Interviewer: What chemical problem does this site on the RsaL-like HTH domain-containing protein from Betaproteobacteria pose?

Designer: A binder must cover exposed leucines and phenylalanines while accommodating the charged side chains around them. All structures and mutation effects here are inferred from computational predictions, not measured.

Interviewer: The target sequence is: MKLKIYTGAEVRELRRKLHLNQSEFWAPFQTTQSGGSRYESGREIPDPVQVLLNIAFGTDAKAAAIFDELRAFGNPKNKAKAAQGEAK

The starting nanobody, our first baseline, is: EVQLLESGGGEVQPGGSLRLSCAASGFTIRFSPLSWYRQAPGKQREWVSIIFLGGYTRYAESVKGRFTISRDNAKNTLYLQMSSLRAEDTAVYYCARLTVDDSGDESEPIIYWGQGTLVTVKP

Predicted structure:
Amino acid sequence: MKLKIYTGAEVRELRRKLHLNQSEFWAPFQTTQSGGSRYESGREIPDPVQVLLNIAFGTDAKAAAIFDELRAFGNPKNKAKAAQGEAK
Amino acid sequence: EVQLLESGGGEVQPGGSLRLSCAASGFTIRFSPLSWYRQAPGKQREWVSIIFLGGYTRYAESVKGRFTISRDNAKNTLYLQMSSLRAEDTAVYYCARLTVDDSGDESEPIIYWGQGTLVTVKP
């Protein structure tokens, strides 16, 4: 799984480009306005939130790759599909 | 590939209404942040509205109360319902999707634009 690691500054700029306030932006990530404000101010964004940011904002190919890897972990039937996507 | 195709533009009298559509292909709009922008002749493109994850919507002050953004996940289509139209609403309207593409050496936001649909509000 290849993740972009978002910084607080990068997320603040994304939010500004989307014309959202902190409550609106962070709610889909199950993060309070105050938690989001801390991330934007430099508090380290935890790995689970990084995964969600990559799914939400990444390319469709990246989002699909993350989703398939997680499905393969939790359901062995999906493992063959994820392995096929990795085999070139 | 990501494609966005606007339609529904046309001429309308002041005070009239139009509904714009943006047909999306190459991705599902269900969880995508989607926006409308507009560009009047000789002016810079300006943001109009956004629908974000969880159904949150926001509007530029100049259109608040007159425009409504919505989506139909079954049709994979974004809408802009415009009412109480004014001459200053005359513009080409674009739908847009923001992604962060980190496949190259730099990871930067990329905005995918549609081709636009012209709305003319008669004087």

Numbering is sequential along each chain, without antibody conventions. What does p.Arg97Pro in CDR3 do?

Designer: Predicted binding is greatly reduced. Arg97 forms a salt bridge with target Asp60, and the variant has no reliable placement. Proline removes the charge and restricts the backbone; either could matter.

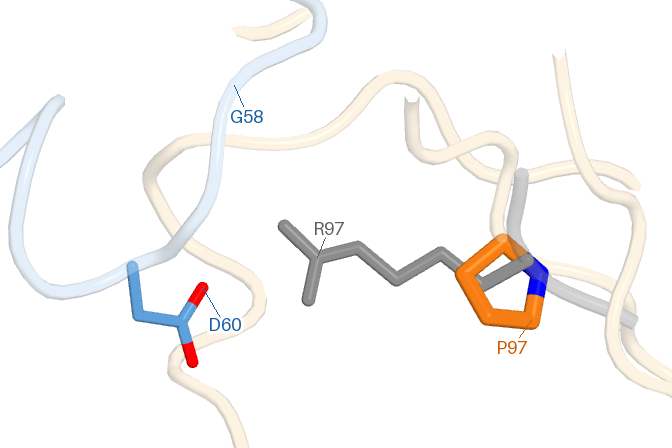
The p.Arg97Pro site, with the old side chain gray, the new one orange, and target Gly58 and Asp60 blue. Dashes in these pictures mark polar contacts in a single prediction; the text counts only contacts that most of the models share.

Interviewer: And p.Gly54Ser in CDR2?

Designer: The modelled interface deteriorates. Gly54 only grazes target Pro28, and the variant's position is uncertain, so contacts explain little. The loop may need glycine's backbone freedom.

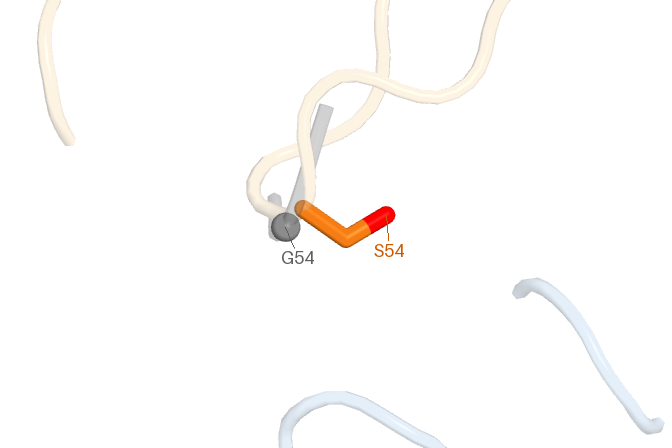
The p.Gly54Ser variant laid onto the baseline's pose.

Interviewer: What about p.Pro33Ile/p.Arg97Ser, in CDR1 and CDR3?

Designer: The pair is predicted to impair binding severely. It replaces both the proline resting on target Phe57 and the arginine paired with target Asp60. No dependable complex emerges, and the effects cannot be separated.

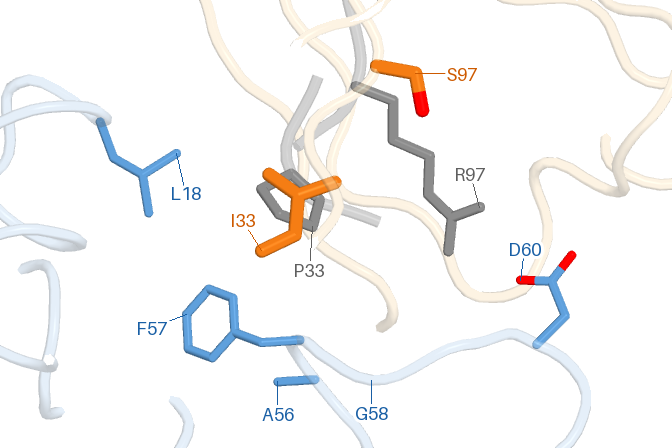
Mutations p.Pro33Ile/p.Arg97Ser with target Leu18, Phe57 and Asp60.

Interviewer: How does p.Tyr56Arg in CDR2 fare?

Designer: It is less likely to bind, by the model. Tyr56 lies against target Glu24, Ala27 and Pro28. Arginine's contacts are unresolved, but a flexible, charged chain probably covers that surface less well than a ring.

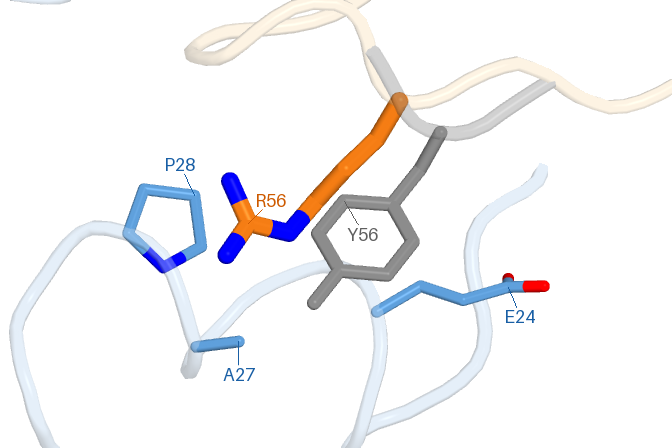
Mutation p.Tyr56Arg beside target Glu24, Ala27 and Pro28.

Interviewer: And p.Phe52Ser/p.Asp102Ser, across CDR2 and CDR3?

Designer: Predicted binding is reduced, with no convincing docking. Phe52 meets target Leu18, Leu20, Phe25, Pro28 and Phe57, while Asp102 touches target Lys4 and pairs with Lys62. Serines supply neither hydrophobic bulk nor charge, and either loss could contribute.

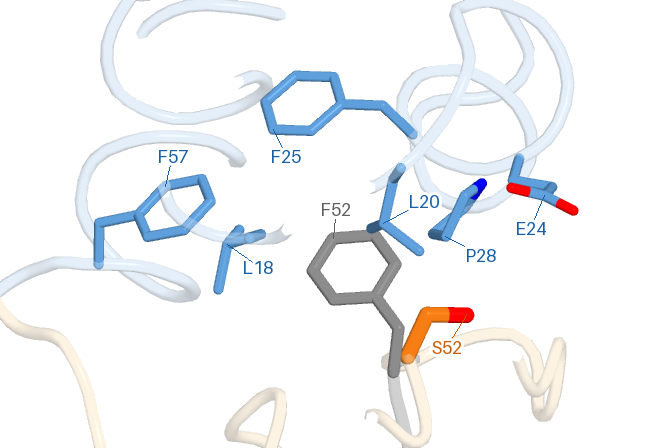
Mutation p.Phe52Ser among target Leu18, Leu20, Phe25, Pro28 and Phe57.

Interviewer: What happens with p.Pro33Glu?

Designer: The modelled interface deteriorates sharply. The variant cannot be placed with confidence, but exchanging a compact ring for a carboxylate beside target Phe57 would plausibly bury a charge in nonpolar surroundings.

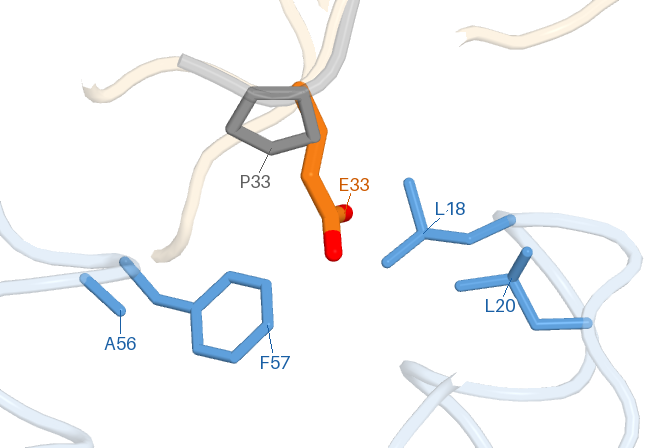
The p.Pro33Glu variant on the baseline's pose, with target Leu18, Leu20, Ala56 and Phe57.

Interviewer: And with p.Pro33Gln/p.Ser107Leu?

Designer: This is predicted to impair binding. Glutamine puts a polar group where proline meets target Phe57, and leucine lacks the hydroxyl of CDR3's Ser107, which hydrogen-bonds to target Lys4. Either may hurt; the new arrangement is uncertain.

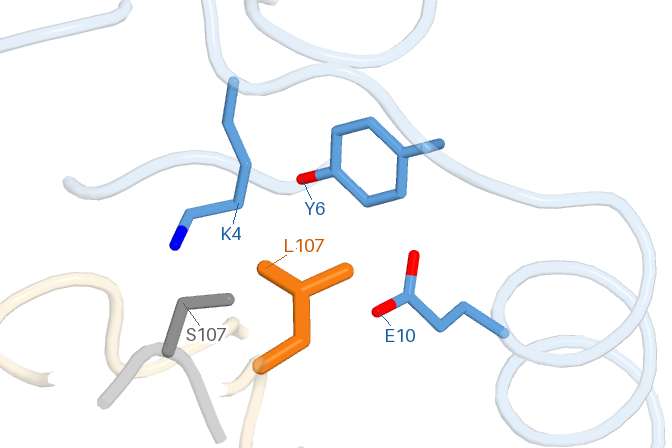
Mutation p.Ser107Leu near target Lys4, Tyr6 and Glu10.

Interviewer: What does p.Pro109Thr in CDR3 do?

Designer: Predicted binding is improved, making this the baseline. Pro109 rests against target Lys17, whereas threonine only brushes Lys17 and Leu14. Binder Tyr56 also loses contact with target Glu24. These contacts don't explain the gain; perhaps removing proline lets the loop relax.

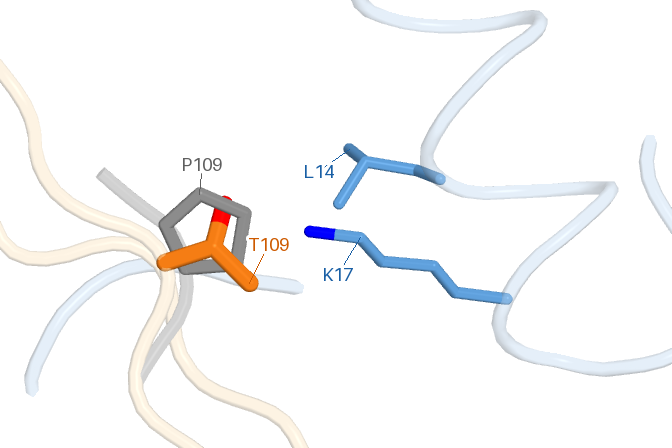
Mutation p.Pro109Thr beside target Leu14 and Lys17.

Interviewer: How about p.Val100Thr in the same loop?

Designer: By the model, it is much less likely to bind. Val100 nestles among target Lys4, Tyr6, Leu14 and Phe57, with a backbone-to-backbone hydrogen bond to Phe57. Threonine has nearly the same shape yet yields no trustworthy pose, suggesting that burying its hydroxyl is costly.

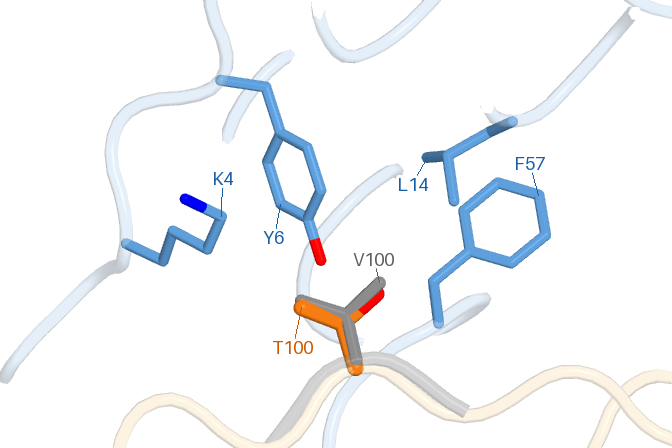
Mutation p.Val100Thr among target Lys4, Tyr6, Leu14 and Phe57.

Interviewer: And p.Ser107Gln?

Designer: Predicted binding is sharply reduced, although glutamine keeps serine's packing and hydrogen bond with target Lys4. Binder Phe31, Pro33 and Tyr37 gain contacts, but Phe52 leaves target Phe57, and binder Leu53 leaves target Pro28 and Phe29. The longer side chain may shift the binder at CDR2's expense.

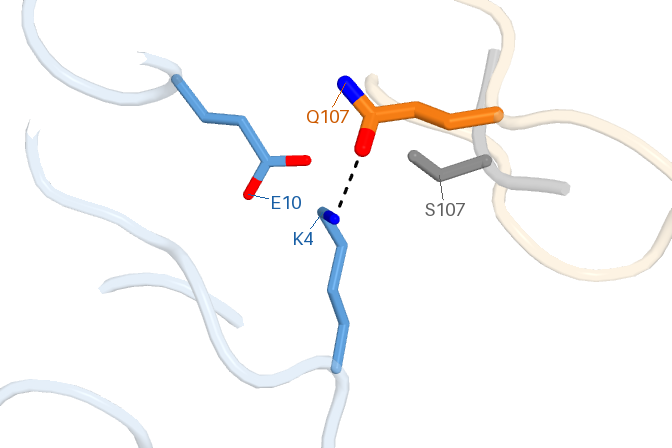
Mutation p.Ser107Gln with target Lys4 and Glu10.

Interviewer: What comes of p.Pro33Leu/p.Thr109Asp?

Designer: The modelled interface deteriorates badly, leaving no clear binding geometry. In this baseline Pro33 contacts target Leu18 and Phe57, while Thr109 skims target Leu14 and Lys17. Leucine's bulk or aspartate's charge could be responsible.

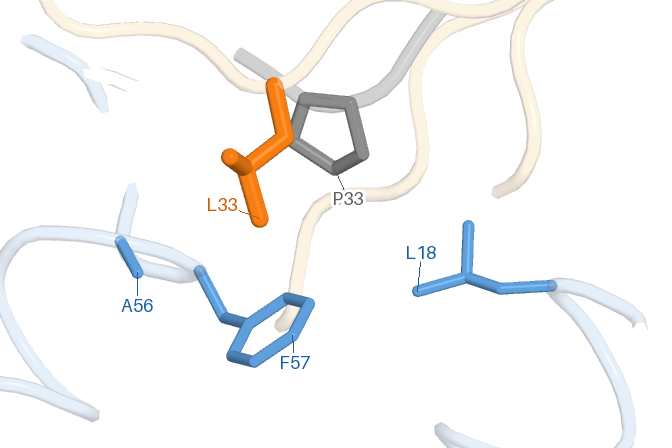
Mutation p.Pro33Leu near target Leu18, Ala56 and Phe57.

Interviewer: And of p.Leu98Gln in CDR3?

Designer: It is predicted to impair binding greatly. Leu98 lies along a target helix, against Leu14, Lys17 and Leu18. Glutamine's placement is unsettled, but its amide probably suits this largely hydrocarbon surface poorly.

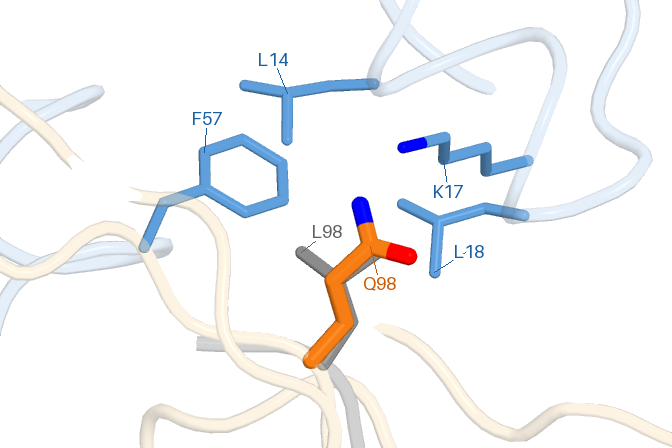
Mutation p.Leu98Gln with target Leu14, Lys17, Leu18 and Phe57.

Interviewer: What about p.Arg58Tyr in CDR2?

Designer: The modelled interface improves greatly, and Tyr58 joins Thr109 in the baseline. Arginine forms a salt bridge with target Glu24 and a hydrogen bond to the His19 backbone. Tyrosine gives up both but still contacts target Leu20 and Glu24, while binder Thr28 gains a backbone hydrogen bond to target Asp60. Aromatic packing may be worth more here than polar bonds that compete with water.

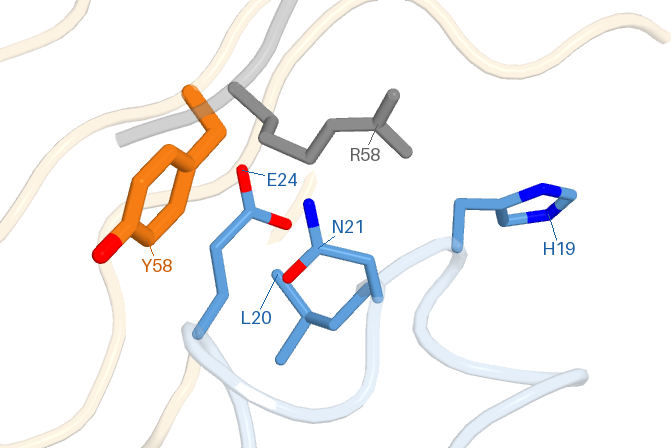
Mutation p.Arg58Tyr beside target His19, Leu20 and Glu24.

Interviewer: How does the p.Tyr58Leu/p.Val100Thr trial go?

Designer: Predicted binding is greatly reduced, and no credible complex results. The ring against target Leu20 and Glu24 goes, as does the valine beside target Phe57. Thr100 was already damaging alone, so this says little about Leu58.

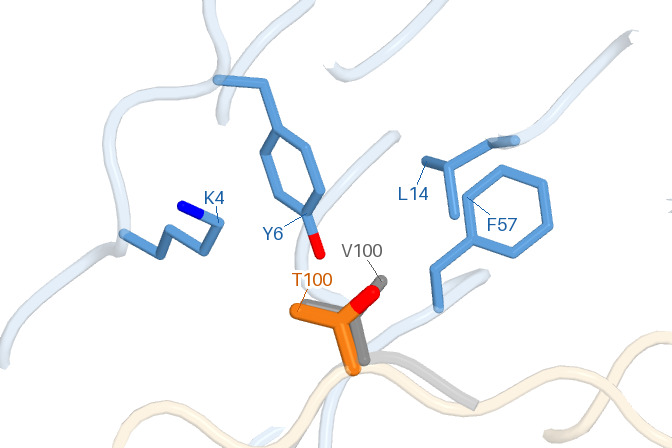
Mutation p.Val100Thr with target Lys4, Tyr6, Leu14 and Phe57.

Interviewer: And p.Ile50Trp in CDR2?

Designer: The model makes it far less likely to bind. Isoleucine contacts target Leu18; tryptophan also reaches Leu20 and Pro28. Binder Phe31 and Pro33 gain contacts too, but Trp47 loses target His19, and Phe52 loses target Leu20 and Phe25. The large ring seems to displace its neighbors.

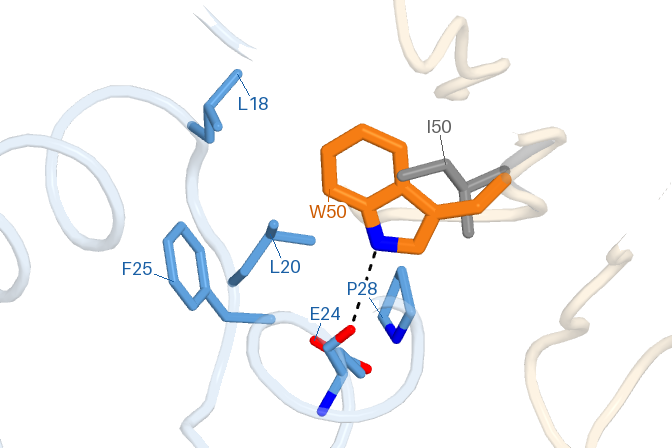
Mutation p.Ile50Trp, with the old binder laid onto the new pose, near target Leu18, Leu20 and Pro28.

Interviewer: What does p.Phe52Ser/p.Tyr58His do?

Designer: The modelled interface deteriorates markedly. Of Phe52's target partners, Leu20, Phe25, Pro28 and Phe57, serine keeps only Leu20. Histidine abandons tyrosine's packing and just reaches target His19. Binder Thr28 loses its hydrogen bond, and new contacts from Pro33 and Tyr56 apparently cannot compensate.

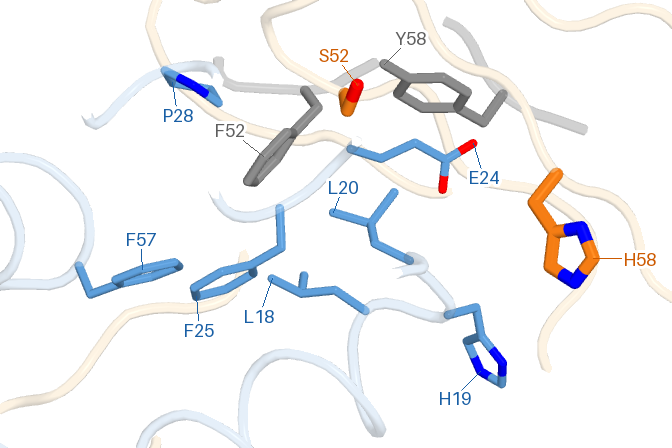
Mutations p.Phe52Ser/p.Tyr58His with target His19, Leu20, Glu24, Phe25, Pro28 and Phe57.

Interviewer: And p.Ser32Ala in CDR1?

Designer: Predicted binding is essentially unchanged, so the baseline keeps serine. A glancing contact with target Asp60 becomes one with Ala56. Elsewhere, binder Tyr56 gains hydrogen bonds and Phe31 gains packing while Leu53 loses some, changes that may cancel.

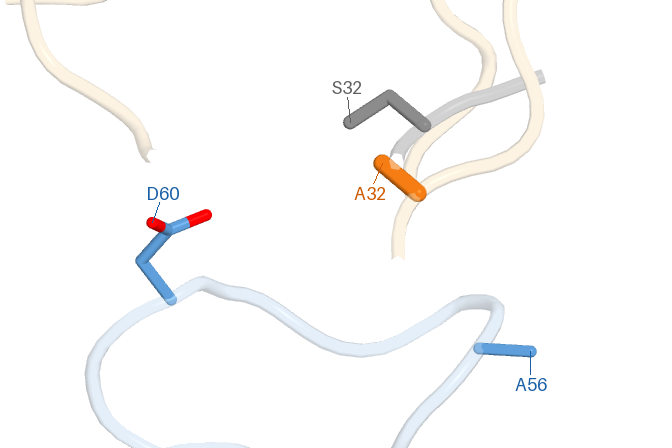
Mutation p.Ser32Ala near target Ala56 and Asp60.

Interviewer: What about p.Phe52Met/p.Asp101Tyr?

Designer: The pair is predicted to improve binding and is carried forward. Methionine remains hydrophobic, keeping target Leu20 and Pro28 but releasing Phe25 and Phe57. In CDR3, Tyr101 meets target Thr59, as aspartate does. Binder Phe31 and Pro33 gain target Ile55 and Ala56, respectively, while Arg97 loses its salt bridge. Redistributed packing may explain the gain, but neither mutation can be credited alone.

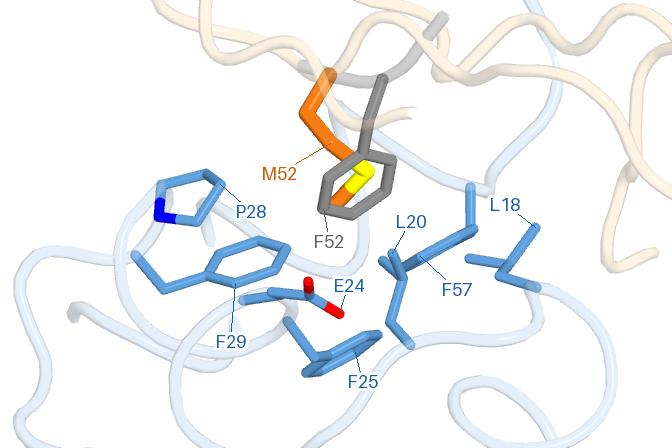
Mutation p.Phe52Met among target Leu20, Phe25, Pro28 and Phe57.

Interviewer: Which design ranks highest overall?

Designer: The one carrying p.Phe52Met/p.Arg58Tyr/p.Asp101Tyr/p.Pro109Thr. Its interface is confidently modelled, and predicted binding is greatly improved over the start.

Its sequence is: EVQLLESGGGEVQPGGSLRLSCAASGFTIRFSPLSWYRQAPGKQREWVSIIMLGGYTYYAESVKGRFTISRDNAKNTLYLQMSSLRAEDTAVYYCARLTVYDSGDESETIIYWGQGTLVTVKP

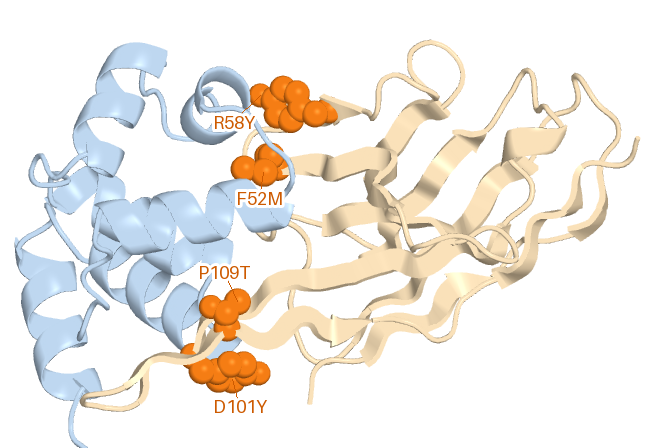
The final complex, with the target pale blue, the binder pale orange and the changed side chains as orange spheres.

Interviewer: So what does this target want from a binder?

Designer: The predictions favor a closely fitted nonpolar core: binder Pro33, Ile50, Leu98 and Val100 against the target surface around Leu14, Leu18 and Phe57. Beside it, they favor a sizeable hydrophobic residue at binder position 52 and tyrosines at 56 and 58, covering target Leu20, Glu24, Ala27 and Pro28. Met52 is supported only together with Tyr101.

At the rim, the preferred binder keeps a small Ser107 bonded to target Lys4, Asp102 paired with target Lys62, and Arg97, now bonded to the backbone of target Gly58. Its loops do better in the model with Gly54 and Thr109. The predictions argue against polar substitutions in the core, extra bulk at 50 or 107, arginine at 56 and proline at 97.